Client: The target is a helix-turn-helix transcriptional regulator: MKNPIPERLKQARKKAKLSQKSLGESIGMDASSASPRMNQYEKGKHAPDVQTLKLIADELGVPLNYFFCEDESSAELACMIYEMTESERRNLLQH

The starting nanobody, numbered sequentially along its chain: QVQLVQSGGGLVQAGGSLRLSCAASVRTFSDYYMGWYRQAPGKQRELVADILDDDIIYYADSGKGRFTISRDNAKNTVYLQMNRLKPEDTAVYYCHAENAGSVTDNAWGQGTQVTVSS

Consultant: Every structure and binding outcome here is a computed prediction, with nothing measured experimentally.

Client: The first trial changes binder Y to D at position 33, D to H at 50, I to Y at 56 and S to Y at 102. Is that expected to enhance or reduce affinity?

Consultant: Expected to reduce it. Originally, Y33 in binder loop CDR1 rests against target R37, and S102 in CDR3 hydrogen-bonds to target D49. The variant has no reliable pose, so the cause is unclear.

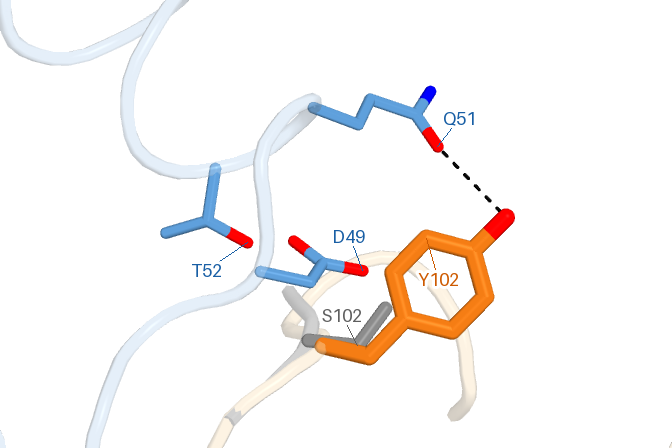
S to Y at position 102, with the old side chain gray, the new one orange and target D49, Q51 and T52 blue. These views use one predicted model apiece and draw its polar contacts as dashes; a bond that most other predictions lack is treated as absent in the text.

Client: Compared with the running best, does Y to R at position 33, D to H at 50, G to K at 101 and T to D at 104 improve binding?

Consultant: No, predicted binding declines, and the placement is uncertain. Arginine at 33 might repel the target's positive R37, but no edit is tested alone.

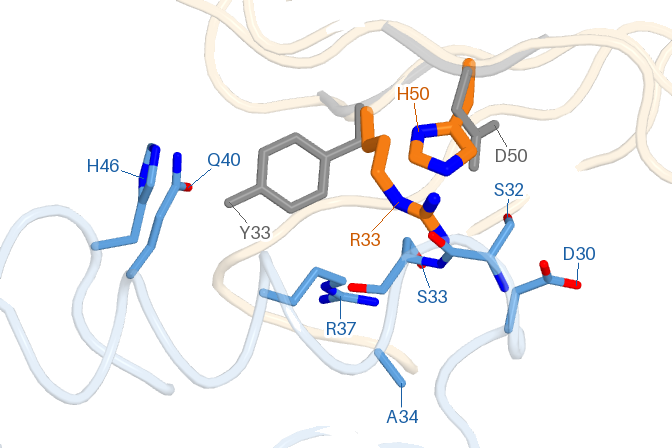
Y to R at position 33 and D to H at 50, overlaid on the earlier pose near target S33, R37 and Q40.

Client: Is Y to E at position 33, I to T at 56, A to F at 100 and T to L at 104 better, worse or the same?

Consultant: Predicted to be worse, with no dependable pose. Binder A100 lies against target H46 while its backbone bonds to target Y41, and phenylalanine may crowd that spot. The starting design remains the running best.

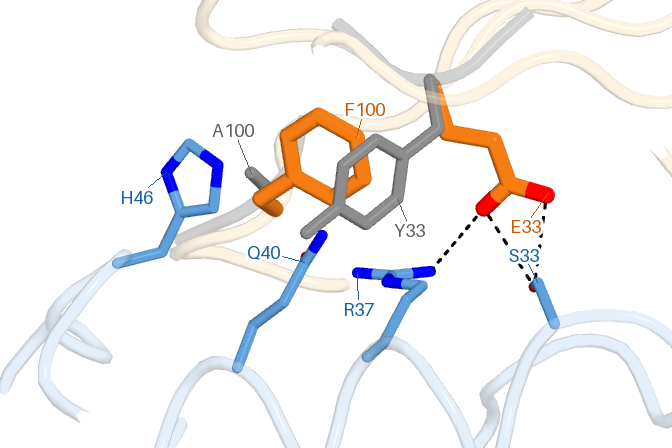
A to F at position 100 and Y to E at 33, near target R37, Q40 and H46.

Client: Could L to F at position 52 and G to H at 101 give a tighter hold?

Consultant: Yes, a far tighter predicted hold, and both edits carry forward. Binder H101 keeps glycine's backbone bonds to target D49 and T52, adding a hydrogen bond to the target's A47 backbone and contact with its H46. In CDR2, F52 also reaches H46, where leucine had no steady partner, and binder Y33 now touches and hydrogen-bonds to it. Surrounding that target ring plausibly helps, though the edits share the credit.

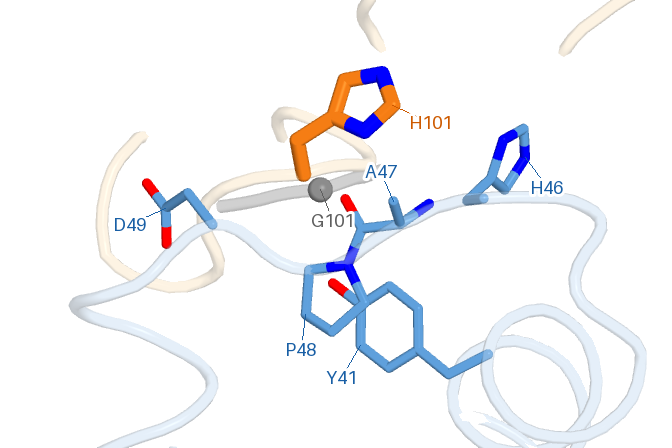
G to H at position 101, beside target H46, A47 and D49.

Client: Is I to S at position 56, E to I at 98, S to T at 102 and V to L at 103 expected to enhance or reduce affinity?

Consultant: Expected to reduce it sharply, leaving no trustworthy pose. Isoleucine cannot make binder E98's salt bridge to target R37, and leucine may fit poorly where V103 meets target M29 and T52.

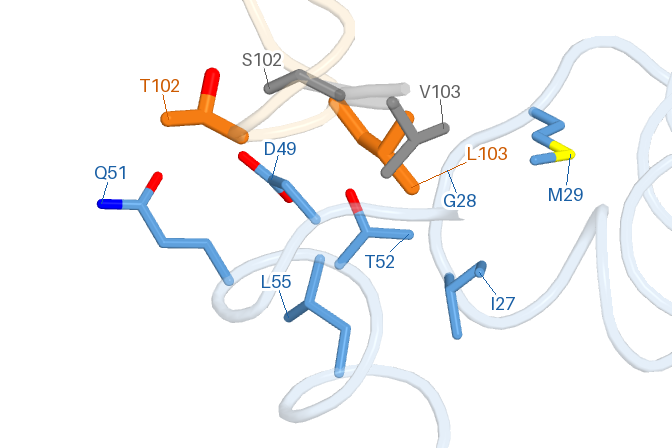
V to L at position 103 and S to T at 102, near target M29, D49 and T52.

Client: Does Y to D at position 33, D to Y at 50, F to E at 52 and E to Q at 98 improve on the running best?

Consultant: No, predicted binding declines steeply, and no pose is convincing. In the running best, binder D50 and E98 both form salt bridges with target R37. These edits remove both charges, along with two rings touching target H46.

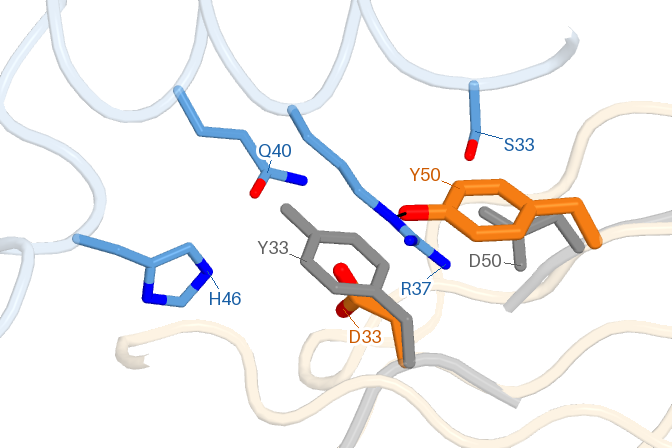
Y to D at position 33 and D to Y at 50, near target R37, Q40 and H46.

Client: Is Y to F at position 33 with V to L at 103 better, worse or the same?

Consultant: Predicted to be far worse, without a settled pose. Phenylalanine lacks tyrosine's hydroxyl for bonding to target H46, while leucine reshapes the contact with target M29 and T52. Either conservative-looking edit could be responsible.

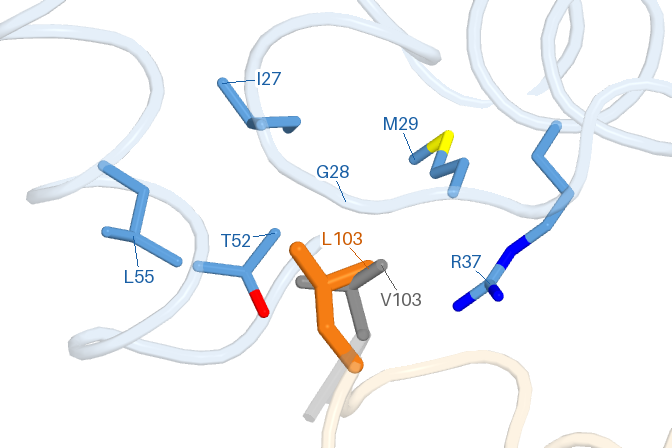
V to L at position 103, near target I27, M29 and T52.

Client: Could Y to N at position 33 and D to S at 50 tighten the hold?

Consultant: No, the modelled hold is much looser. Binder N33 only grazes target R37 and loses target H46, while S50 gives up the R37 salt bridge. Binder F52 moves from H46 to target P36 and Q40, apparently without compensating.

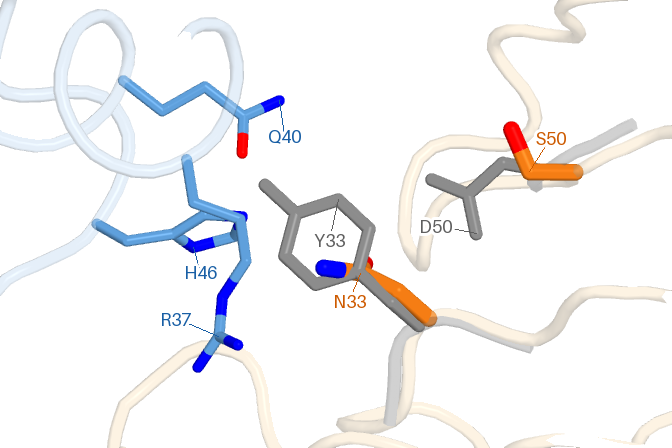
Y to N at position 33 and D to S at 50, near target R37, Q40 and H46.

Client: Is D to E at position 50 with E to D at 98 expected to enhance or reduce affinity?

Consultant: Expected to reduce it. Both salt bridges to target R37 survive, but binder framework residue Y37 loses contact with target D30. Side-chain length seems to matter as well as charge.

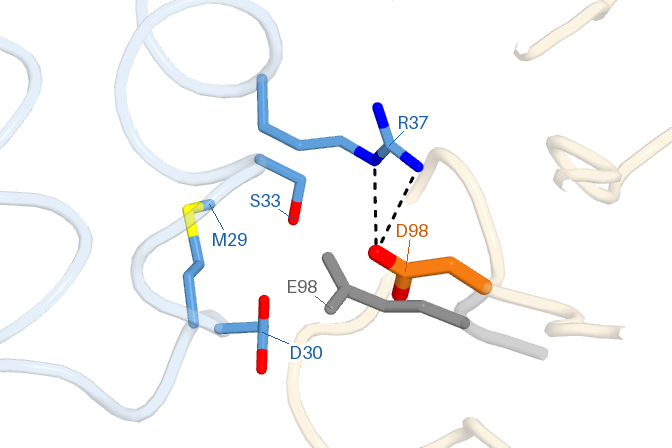
E to D at position 98, near target D30 and R37.

Client: Compared with the running best, does Y to W at position 33 with E to Q at 98 improve binding?

Consultant: Yes, predicted binding improves, and both edits are kept. Tryptophan's broader ring preserves the contacts with target R37 and H46, hydrogen bond included, and adds target Q40 and Y41. Binder Q98 trades its salt bridge for a hydrogen bond and packing with R37, and framework R45 pairs with target D30. These gains seem to outweigh binder F52 and H101 slipping off H46.

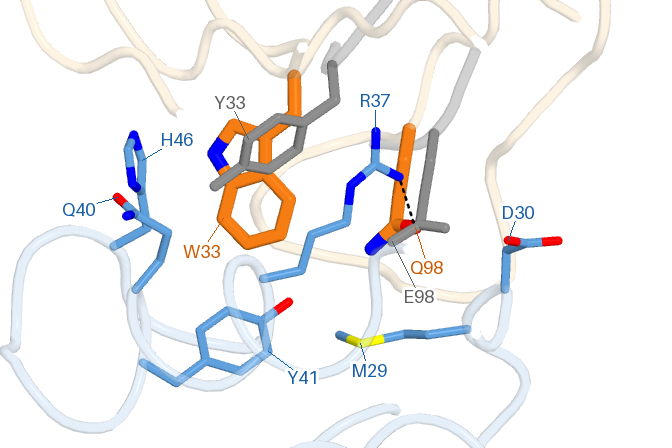
Y to W at position 33 and E to Q at 98, near target R37, Q40, Y41 and H46.

Client: Is D to S at position 50, Y to R at 58, Q to L at 98 and S to V at 102 better, worse or the same?

Consultant: Predicted to be much worse, with no credible placement. Target R37 loses its partners D50 and Q98, and target P36 loses the ring of binder Y58. Any of these losses could contribute.

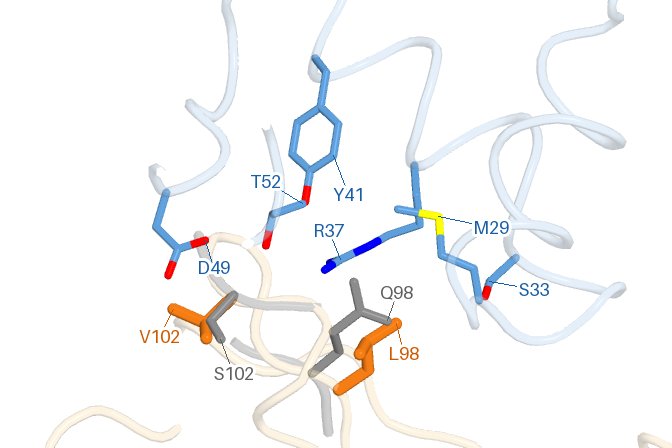
Q to L at position 98 and S to V at 102, near target R37, D49 and T52.

Client: Could T to D at position 28 and T to S at 104 give a tighter hold?

Consultant: No, the predicted hold stays similar, so neither is kept. Binder position 28 has no steady target contact either way, and S104 only brushes target Q51.

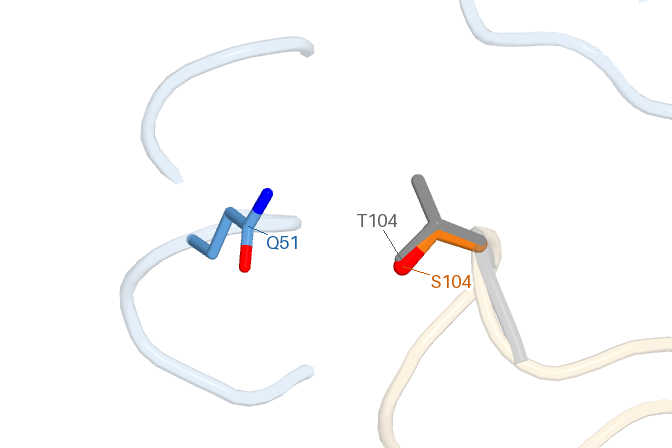
T to S at position 104, beside target Q51.

Client: Is W to N at position 33, I to Y at 56, Q to W at 98 and V to F at 103 expected to enhance or reduce affinity?

Consultant: Expected to reduce it greatly, and the pose is unresolved. The binder gives up W33's broad contact, and bulky rings at 98 and 103 may crowd target R37 and M29.

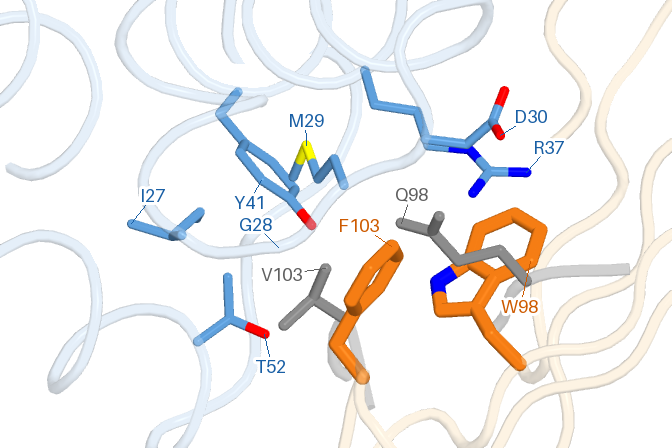
V to F at position 103 and Q to W at 98, near target M29, R37 and T52.

Client: Does W to F at position 33, G to A at 35, F to P at 52 and A to V at 100 improve on the running best?

Consultant: No, predicted binding declines heavily, and the binder sits differently. Its F33 lands on target S19, K21 and S35. P52 abandons phenylalanine's contacts with target P36, R37 and Q40, and V100 loses alanine's backbone bond to target Y41.

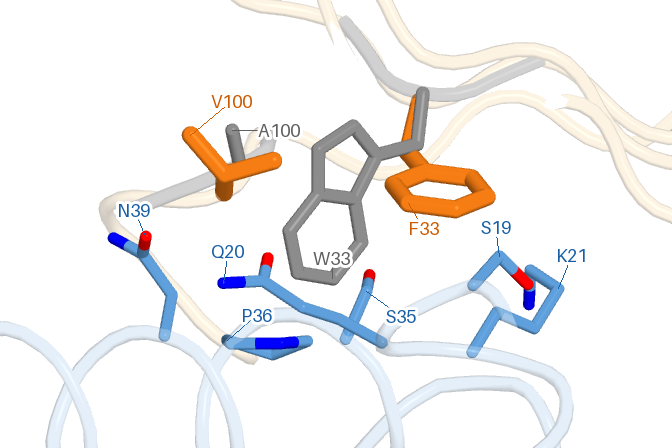
W to F at position 33 and A to V at 100, with the old binder overlaid on the new pose near target S19, K21 and P36.

Client: Is D to S at position 53, D to A at 54, S to T at 102 and T to S at 104 better, worse or the same?

Consultant: Predicted to be better, and all four carry forward. Binder S102 had only faint contacts in the running best, whereas T102 lies against target D49 and hydrogen-bonds to it. S104 now bonds to target Q51, although that edit brought no gain earlier in different company. Binder positions 53 and 54 have no steady contacts, so their contribution is unexplained.

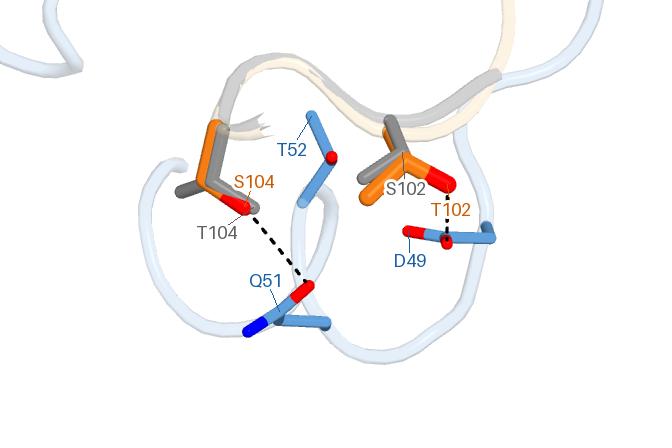
S to T at position 102 and T to S at 104, beside target D49, Q51 and T52.

Client: Could D to N at position 50 and F to Y at 52 tighten the hold?

Consultant: No, the predicted hold is far looser. Neutral N50 bonds to target S32 in place of the R37 salt bridge. Y52 shifts to target H46, while binder W33 loses both H46 and target Y41.

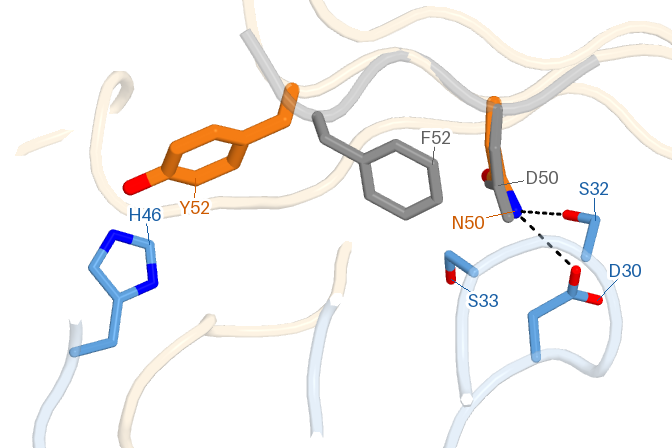
F to Y at position 52 and D to N at 50, with the old binder overlaid on the new pose near target S32 and H46.

Client: Is F to W at position 52 with I to W at 56 expected to enhance or reduce affinity?

Consultant: Expected to reduce it. W52 leaves target P36, R37 and Q40 for H46, and W56 adds Q40 to isoleucine's contact with target K45. However, binder H96 loses its bond to R37, and V103 loses target M29. The larger rings may be displacing these contacts.

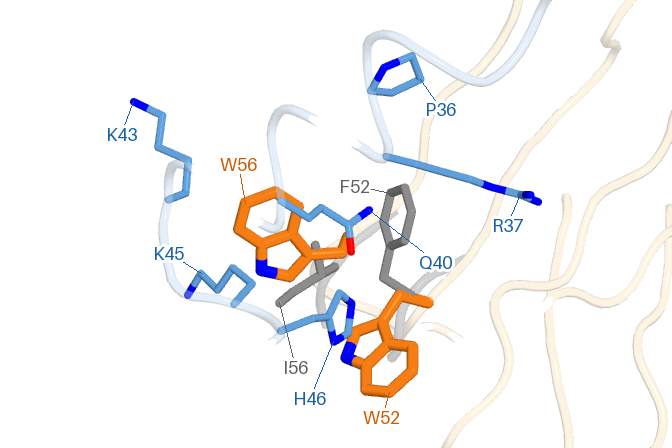
F to W at position 52 and I to W at 56, near target P36, Q40, K45 and H46.

Client: Which design is best overall?

Consultant: The one from trial 15, which also carries the edits of trials 4 and 10. It has a confidently modelled interface and is predicted to bind far better than the start: QVQLVQSGGGLVQAGGSLRLSCAASVRTFSDYWMGWYRQAPGKQRELVADIFSADIIYYADSGKGRFTISRDNAKNTVYLQMNRLKPEDTAVYYCHAQNAHTVSDNAWGQGTQVTVSS

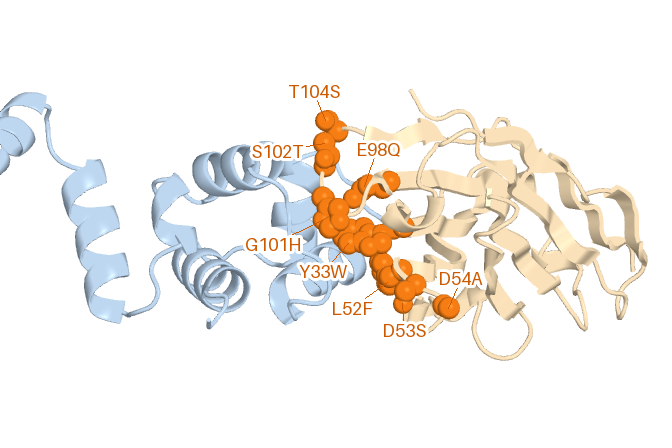
The final complex, with the target pale blue, the binder pale orange and side chains that differ from the start as orange spheres.

Client: What does this target want from a binder?

Consultant: The predictions favor surrounding target R37 with an aspartate at binder position 50 and hydrogen-bonding partners H96 and Q98. They favor a broad ring that can hydrogen-bond at 33, with tryptophan spanning target R37, Q40, Y41 and H46, and phenylalanine at 52 against target P36, R37 and Q40.

In CDR3, they favor small A100, H101 bonding along the target's backbone, hydroxyl-bearing T102 and S104 facing target D49 and Q51, and compact V103 against target M29 and T52. Binder framework residues Y37, R45, L47 and W108 cover the target's D30 to S33 loop.

They argue against replacing D50, losing the ring or its hydrogen bond at 33, and adding bulk at 100 or 103. Since edits always come in groups, each preference remains an inference.